# Minibinder mutants against a bleomycin resistance protein

The target was the bleomycin resistance protein from Bacteroidota.

Target sequence: MLTAVNPKLPMRKAAITKRYYIEQLGFSLLSDYGKYLIFGKDEVEIHFFEFKDLDPHENYGQVYLRTDDIDGLYQSFLSSGVAIHPSAPLQTKPWGQREFSLLDPDYNLLTFGQAVV

Starting binder sequence: QSLLDEFRKLLKEYFNNGSFTFEQFEKDFEKLVKAYPEEAAEAGPYLYSEFTFIMRKAFIKEYENQ

Backbone model:
């Protein structure tokens, strides 16, 4: 029985990642090992490893985050000044998913989704 | 002939052309959803992930130009 999976994403500078995820996305810093960070928000956990020489334009790191209140989450992010990807605003897709996306400071792609019932 | 096969052909076309607009993607994808409605309901999140992965550089370029 598997019990969890946690993404591991690259970051160039831990201080920048901490500021973005805590202050803009509302994550809590669970552990700080310097070159490795663990963030939590609600029931999800995301890990970061240091990659100083990362080229953000070649970063294919991404996660799909499911939520039970995507409209509330979207408004909360807007209220905090989070930049949403202009080509991925909150929208209900033809296949029954309501989604939006953003890029973090290292161009990791976060997509948030909720099934429309 | 399947939704995933047709979707992969569509992504390859966009990748080879080096062009991308959400309007054109939505039009083409709606055609696929109409042709394969049950598969689209099941595979939706996967299809979006494949789109953003393959078209990643174009997606970043749009972000920077806004």
């Amino acid at each position: 029985m598997l019990t969890a999976v946690n993404p591991k994403l690259p970051m160039r500078k831990a201080a920048i990642t901490k500021r973005y995820y805590i202050e803009q996305l509302g994550f809590s810093l669970l552990s700080d090992y310097g070159k490795y960070l663990i963030f939590g928000k609600d029931e999800v956990e995301i890990h970061f490893f240091e990659f100083k020489d990362l080229d953000p334009h070649e970063n294919y790191g991404q996660v799909y985050l499911r939520t039970d209140d995507i409209d509330g989450l979207y408004q909360s992010f807007l209220s905090s000044g989070v930049a949403i990807h202009p080509s991925a605003p909150l929208q209900t897709k033809p296949w029954g998913q309501r989604e939006f996306s953003l890029l973090d400071p290292d161009y990791n792609l976060l997509t948030f989704g909720q099934a429309v019932v | 002939q399947s939704l995933l096969d047709e979707f992969r052909k569509l992504l390859k076309e966009y990748f080879n052309n080096g062009s991308f607009t959400f309007e054109q993607f939505e039009k083409d994808f709606e055609k696929l959803v109409k042709a394969y409605p049950e598969e689209a309901a099941e595979a939706g999140p996967y299809l979006y992930s494949e789109f953003t992965f393959i078209m990643r550089k174009a997606f970043i370029k749009e972000y920077e130009n806004q």

All structures and effects were computed rather than measured, by comparing each mutant's predicted interface with that of the best design so far, called the template.

## Pro45Leu and Phe59His

Both mutations lay in helix 3 of the starting binder, whose placement on the target was too uncertain to assign contacts. Incorporating them was predicted to reduce affinity, and they were discarded. The mutant could not be placed reliably either, so no contact explained the decline.

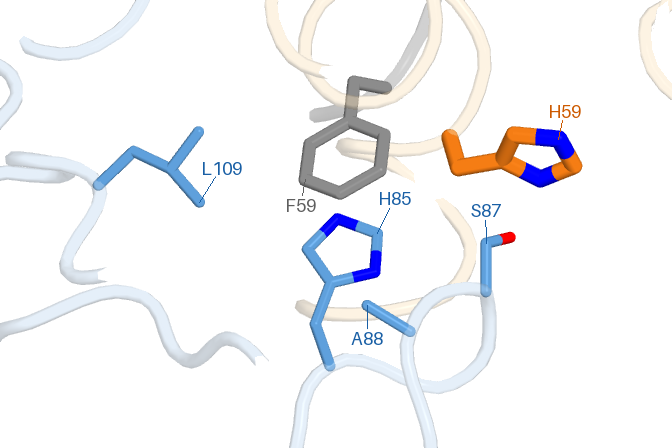
Phe59His, with the old side chain in gray, the new one in orange, and target His85, Ser87, Ala88 and Leu109 in blue. The close-ups each come from a single predicted structure, whose polar contacts are dashed; the text follows the consensus of the predictions, so the two can differ.

## Phe59Ile

Binder Phe59, still without defined partners, was changed alone to isoleucine. In the model, this variant engaged the target more strongly than the starting design did, and it became the template. The binder now had a credible pose, with Ile59 against target His85, Ala88 and Leu103. A branched aliphatic side chain probably fitted this patch better than a broad aromatic ring.

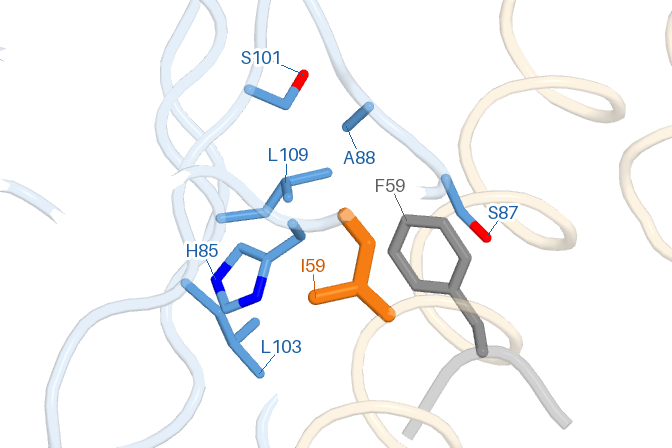
Phe59Ile with target His85, Ser87, Ala88 and Leu103.

## Arg56Asp and Ile60Met

In binder helix 3, Arg56 had hydrogen-bonded to the backbone of target Pro56 and Asn59 and rested on target Tyr60, while Ile60 touched target Tyr107. When introduced together, the mutations severely impaired predicted binding and were dropped. The pose became uncertain. Aspartate cannot replace arginine as a hydrogen-bond donor, which was a plausible cause, although the flexible methionine may also have contributed.

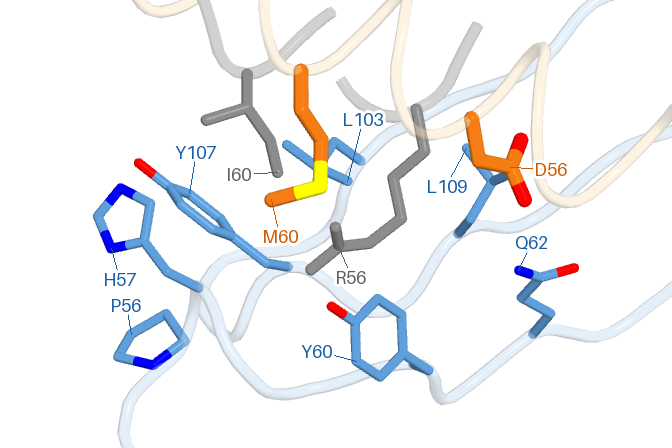
Arg56Asp and Ile60Met, superimposed on the template's pose, with target Pro56, Tyr60 and Tyr107.

## Ile59Asn

Asparagine replaced binder Ile59, which had nestled against target His85, Ala88 and Leu103. The binder bearing Ile59Asn underperformed the template in the prediction, so isoleucine stayed. The mutant had no dependable placement. Because the two residues are similar in size, the result suggested that this patch preferred a nonpolar surface to an amide.

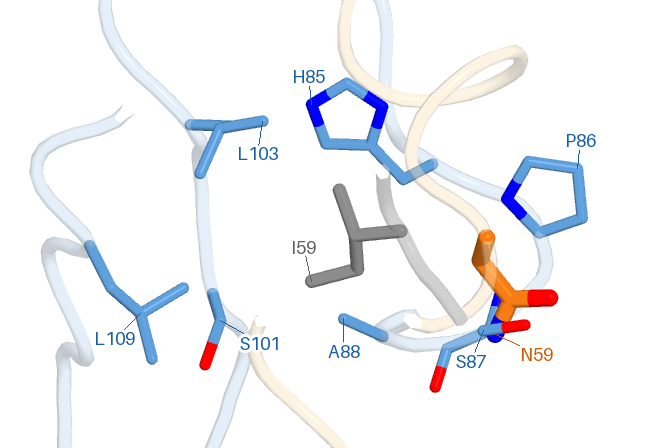
Ile59Asn, superimposed on the template's pose, with target His85, Ala88 and Leu103.

## Phe51Met and Arg56Leu

Binder Phe51, in helix 3, had leaned on target Trp95, and binder Arg56 had reached the target's backbone and Tyr60. With methionine and leucine in their places, predicted binding went down sharply, and neither was kept. The model no longer settled on a pose. Losing aromatic packing, arginine's hydrogen bonds or both could have been responsible.

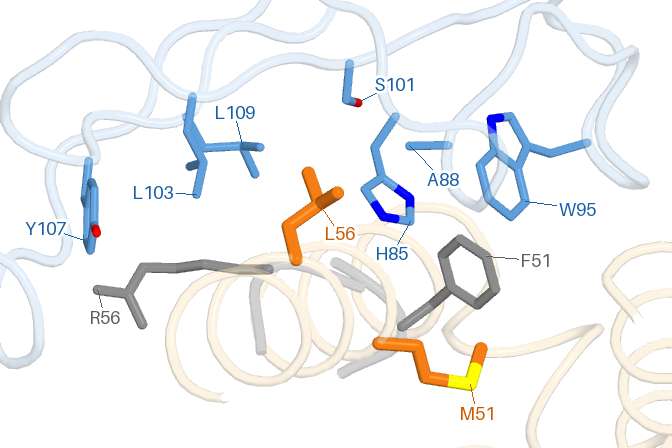
Phe51Met and Arg56Leu with target Trp95, Leu103, Tyr107 and Leu109.

## Val33Ile and Met55Gln

Val33 in binder helix 2 had touched target Pro94, and Met55 in helix 3 had lain against target Ala88 and Ser101. Incorporating both mutations was predicted to boost affinity, and they were carried forward.

Ile33 stayed on Pro94, while Gln55 kept the Ala88 contact and hydrogen-bonded to the backbone of target Ser87. Binder Glu30 also gained a salt bridge to target Lys93, and binder Lys34 reached Pro94. The gain may have come from satisfying a loop backbone with an amide, from closer seating of helix 2, or both.

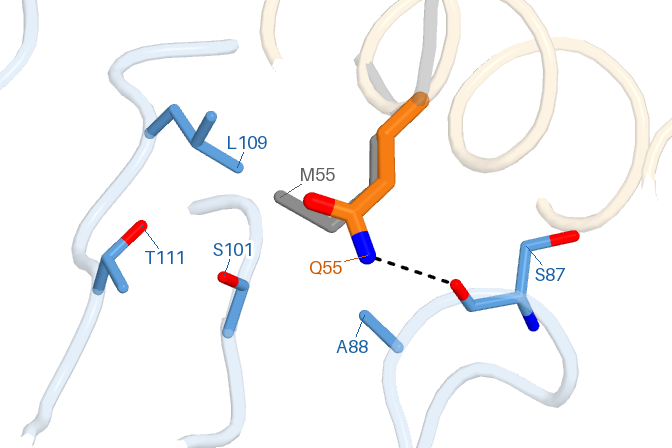
Met55Gln with target Ser87, Ala88 and Ser101.

## Glu26Asp and Tyr48Arg

Glu26 in binder helix 2 had formed a salt bridge with target Lys93. Tyr48 in helix 3 had contacted target Tyr64, Trp95 and Glu99, hydrogen-bonding to the last. The double mutant was modelled as engaging the target more strongly than the template did, and replaced it.

Asp26 preserved its salt bridge, and Arg48 lay on Trp95 while forming a salt bridge with Glu99. Binder Phe51 picked up Lys93, whereas binder Glu30 and Lys34 lost their recent interactions. Charge pairing with Glu99 was a likely benefit, though it was not tested alone.

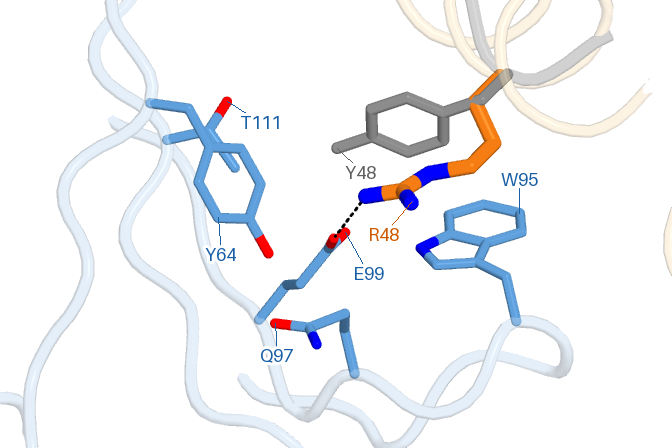
Tyr48Arg with target Tyr64, Trp95 and Glu99.

## Arg48Val and Glu64His

Binder Arg48 had engaged target Trp95 and Glu99. Glu64, near the end of binder helix 3, had hydrogen-bonded to target His57 and Tyr107. When introduced into this binder, the mutations greatly impaired computed binding and were rejected. No reliable pose remained. Valine could not form the salt bridge, and histidine may have been a poor substitute for a carboxylate.

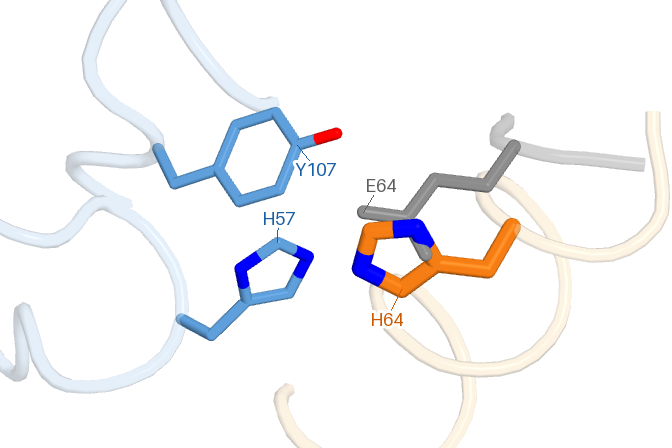
Glu64His with target His57 and Tyr107.

## Ala58Thr and Glu64Thr

Threonine replaced both Ala58 in binder helix 3, which had only grazed target Ser87, and Glu64, the partner of target His57 and Tyr107. The binder bearing them fell far short of the template in the prediction and was set aside. Its position on the target was unresolved. Thr64 may have been unable to reproduce glutamate's hydrogen bonds, and beta-branched residues also tend to destabilize helices.

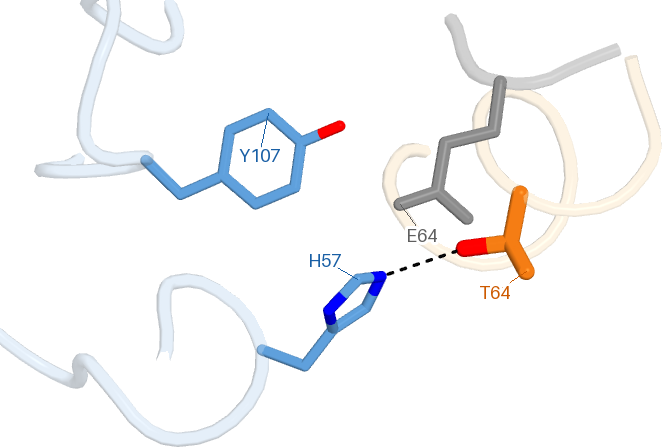
Glu64Thr with target His57 and Tyr107.

## Glu23Gln and Gly44Met

Neither Glu23 in binder helix 2 nor Gly44 in helix 3 had touched the target consistently. With both mutated, predicted binding went up, and the template was updated.

Met44 reached target Trp95, and Gln23 brushed target Pro86 and Ser87. Binder Arg48 gained a hydrogen bond to target Tyr64, while binder Asp26 and Phe51 let go of target Lys93. Covering more of the tryptophan plausibly helped, as might replacing a helical glycine or removing the charge at position 23.

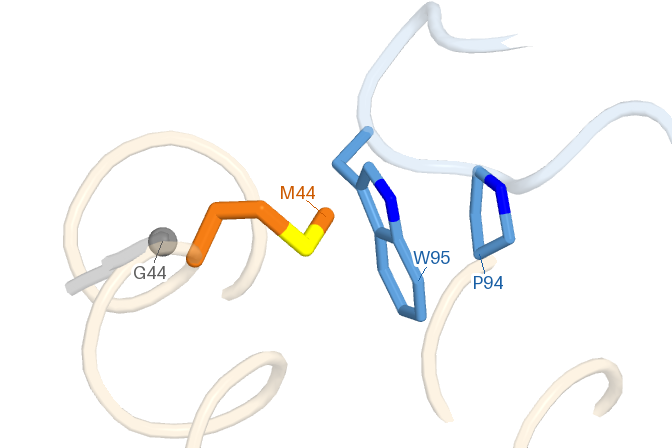
Gly44Met with target Pro94 and Trp95.

## Ile59Val and Glu64Leu

Binder Ile59 had sat on target His85, Ala88 and Leu103, and binder Glu64 had bonded to target His57 and Tyr107. Incorporating valine and leucine was expected to reduce affinity greatly, so the template stood. Val59 traded Ala88 for target Ser87, while Leu64 lost the hydrogen bonds and merely skimmed His57. Those missing bonds probably mattered, perhaps along with looser filling at position 59.

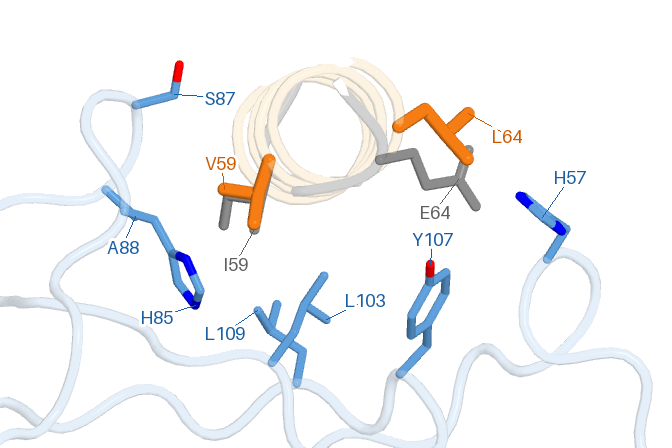
Ile59Val and Glu64Leu with target His57, His85, Ala88, Leu103 and Tyr107.

## Glu30Lys and Arg48Asp

Glu30 in binder helix 2 had made glancing contact with target Pro94, while binder Arg48 had engaged target Tyr64, Trp95 and Glu99. This variant was predicted to engage the target much less strongly than the template did, and was discarded.

Lys30 rested on Pro94 and hydrogen-bonded to target Gln91. Asp48 retained only Trp95, which binder Phe51 no longer touched. Putting an acid where a base had paired with Glu99 probably outweighed anything the lysine offered.

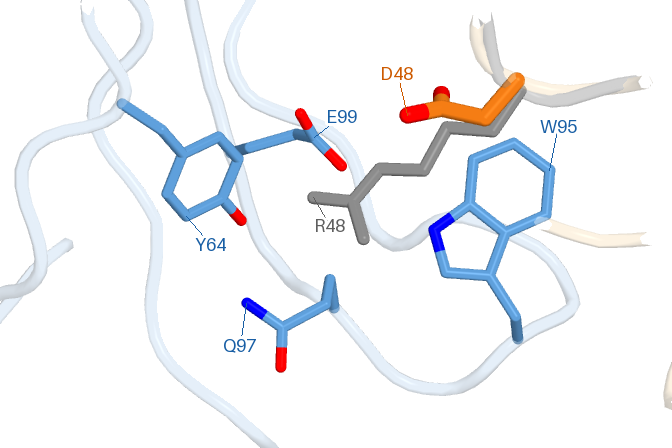
Arg48Asp with target Tyr64, Trp95 and Glu99.

## Phe22Tyr and Ile59Val

Phe22 in binder helix 2 had rested against target Ser87, and binder Ile59 against target His85, Ala88 and Leu103. When introduced together, the mutations impaired modelled binding and were not retained. Tyr22 added a hydrogen bond to the Ser87 backbone, and Val59 again exchanged Ala88 for Ser87. Both valine mutants had fared poorly, suggesting that isoleucine's extra carbon was useful, although neither isolated it.

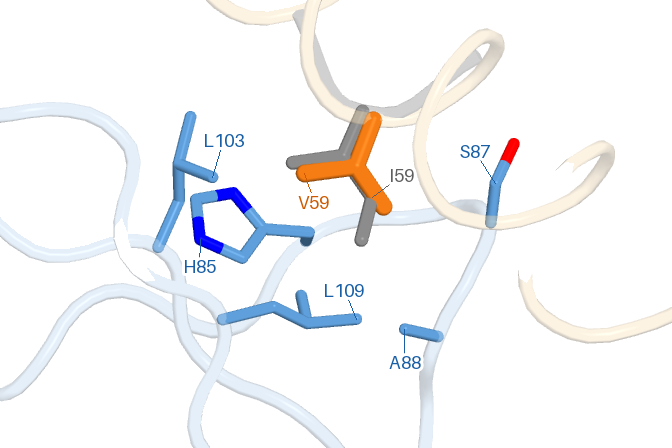
Ile59Val with target His85, Ser87, Ala88 and Leu103.

## Phe51Tyr and Thr52Glu

In binder helix 3, Phe51 had contacted target Trp95, and Thr52 had scarcely reached target Gln62 and Leu109. The binder bearing both mutations outperformed the template in the prediction and took its place.

Tyr51 spanned target Lys93 and Trp95. Binder Gln23 and Asp26 gained hydrogen bonds to target Ser87 and Gln91, respectively, and binder Arg56 reached Leu109. Binder Arg48, Phe53 and Gln55 lost their respective interactions with target Tyr64, Tyr60 and Ala88. Glu52 sat near the like-charged target Glu99, so its own contacts did not explain the gain, which may have come from the tyrosine or the wider rearrangement.

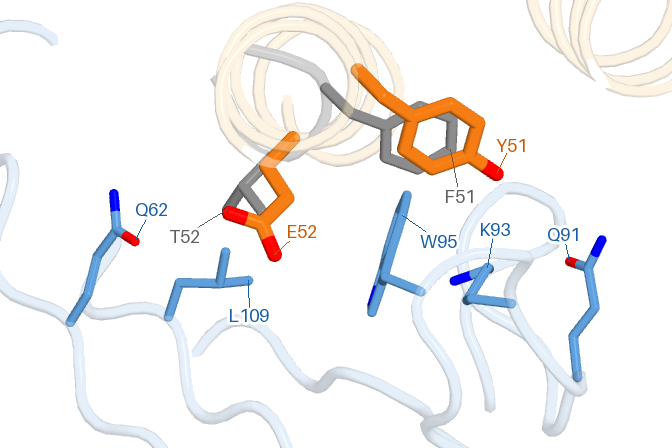
Phe51Tyr and Thr52Glu with target Gln62, Lys93, Trp95 and Leu109.

## Arg48Tyr and Phe53Trp

Binder Arg48, the partner of target Trp95 and Glu99, reverted to tyrosine, and Phe53 in the same helix, by now without a stable contact, became tryptophan. Predicted binding went down steeply, and both were dropped.

Tyr48 recovered its earlier contacts, Trp53 met target Tyr60, and binder Tyr51 and Glu52 gained hydrogen bonds. However, the Glu99 salt bridge vanished, binder Asp26 lost target Gln91, and binder Phe29 and Met44 left target Pro94. These losses apparently mattered more than the additions.

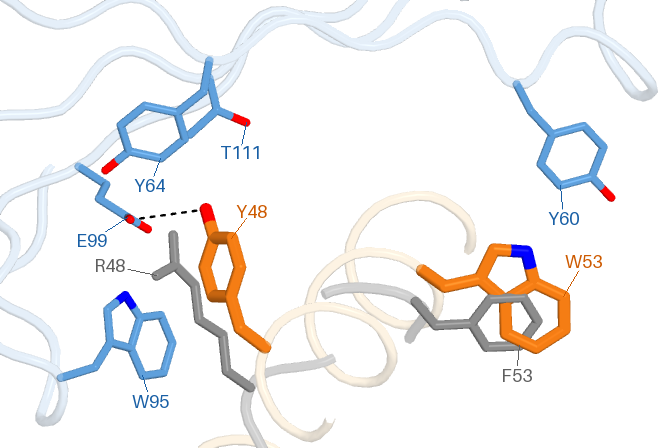
Arg48Tyr and Phe53Trp with target Tyr60, Tyr64, Trp95 and Glu99.

## Ala58Asn and Glu62Val

Binder Ala58 had lightly touched target Ser87. Glu62, a turn further along helix 3, had lain against target Pro86 and Ser87, hydrogen-bonding to the serine's backbone and side chain. Incorporating both mutations was predicted to cause a large loss of affinity, and the template was kept.

Asn58 remained marginal, and Val62 touched target His85 and Ser87 without hydrogen bonds. Binder Phe22 and Gln23 also lost Ser87. This loop seemed to need polar partners that valine could not supply.

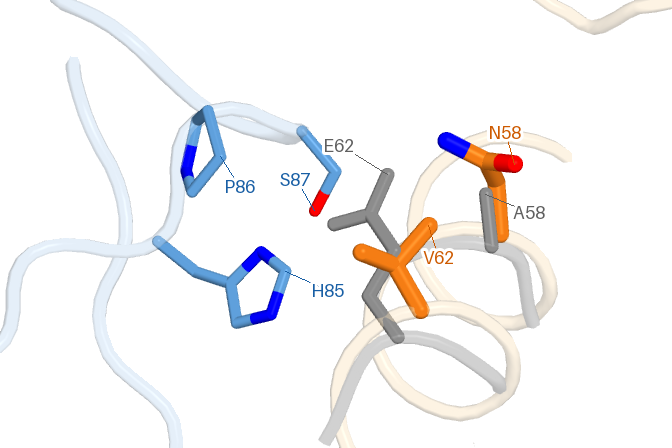
Ala58Asn and Glu62Val with target His85, Pro86 and Ser87.

## Glu62Asp and Glu64Asp

Both binder acids were shortened by a methylene group. Glu62 had hydrogen-bonded to target Ser87, and Glu64 to target His57 and Tyr107. In the model, the variant engaged the target more strongly than the template did, and it was adopted.

The aspartates preserved those hydrogen bonds. Binder Ile59 added contact with Ser87, and binder Tyr63 met target His85 and hydrogen-bonded to the backbone of target Asp104. Shorter side chains may have let the helix end sit closer, though the two mutations were not separated.

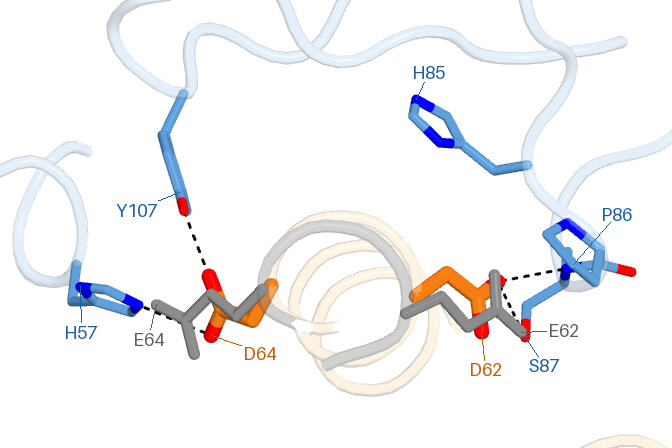
Glu62Asp and Glu64Asp with target His57, Pro86, Ser87 and Tyr107.

## Final design and the target's preferences

The last mutant was the best overall, with a predicted interface that was confident and far better than the starting design's. It carried Glu23Gln, Glu26Asp, Val33Ile, Gly44Met, Tyr48Arg, Phe51Tyr, Thr52Glu, Met55Gln, Phe59Ile, Glu62Asp and Glu64Asp.

Final binder sequence: QSLLDEFRKLLKEYFNNGSFTFQQFDKDFEKLIKAYPEEAAEAMPYLRSEYEFIQRKAIIKDYDNQ

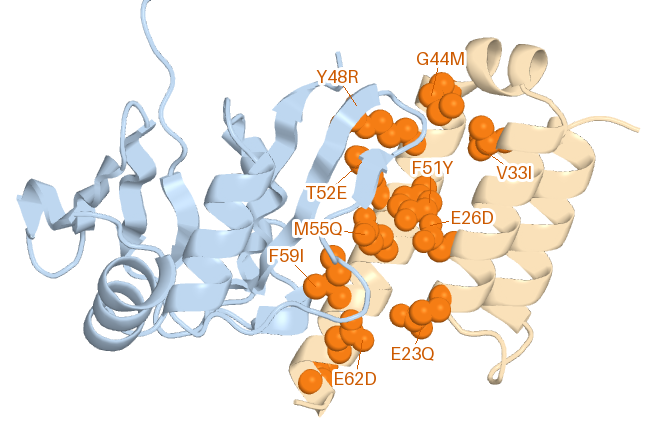
The final complex, with the target in pale blue, the binder in pale orange and side chains that differ from the start as orange spheres.

The predictions favored an interface carried by binder helix 3 and supported by helix 2. The clearest preference, and the only one tested by single mutations, was isoleucine at binder position 59 against target His85, Ala88 and Leu103. Target Pro94 and Trp95 formed another nonpolar patch, covered by binder Phe29, Ile33, Met44 and Tyr51.

Around these patches, the favored designs had polar side chains on the binder: Arg48 paired with target Glu99, Arg56 bonded to the backbone of target Asn59, Gln55 and Asp62 bonded to target Ser87, and Asp64 bonded to target His57 and Tyr107.

The predictions disfavored aromatic, polar or smaller residues at binder position 59. They also went against mutants that removed the arginine at 48 or 56 or the carboxylate at 62 or 64, even when other contacts appeared in exchange.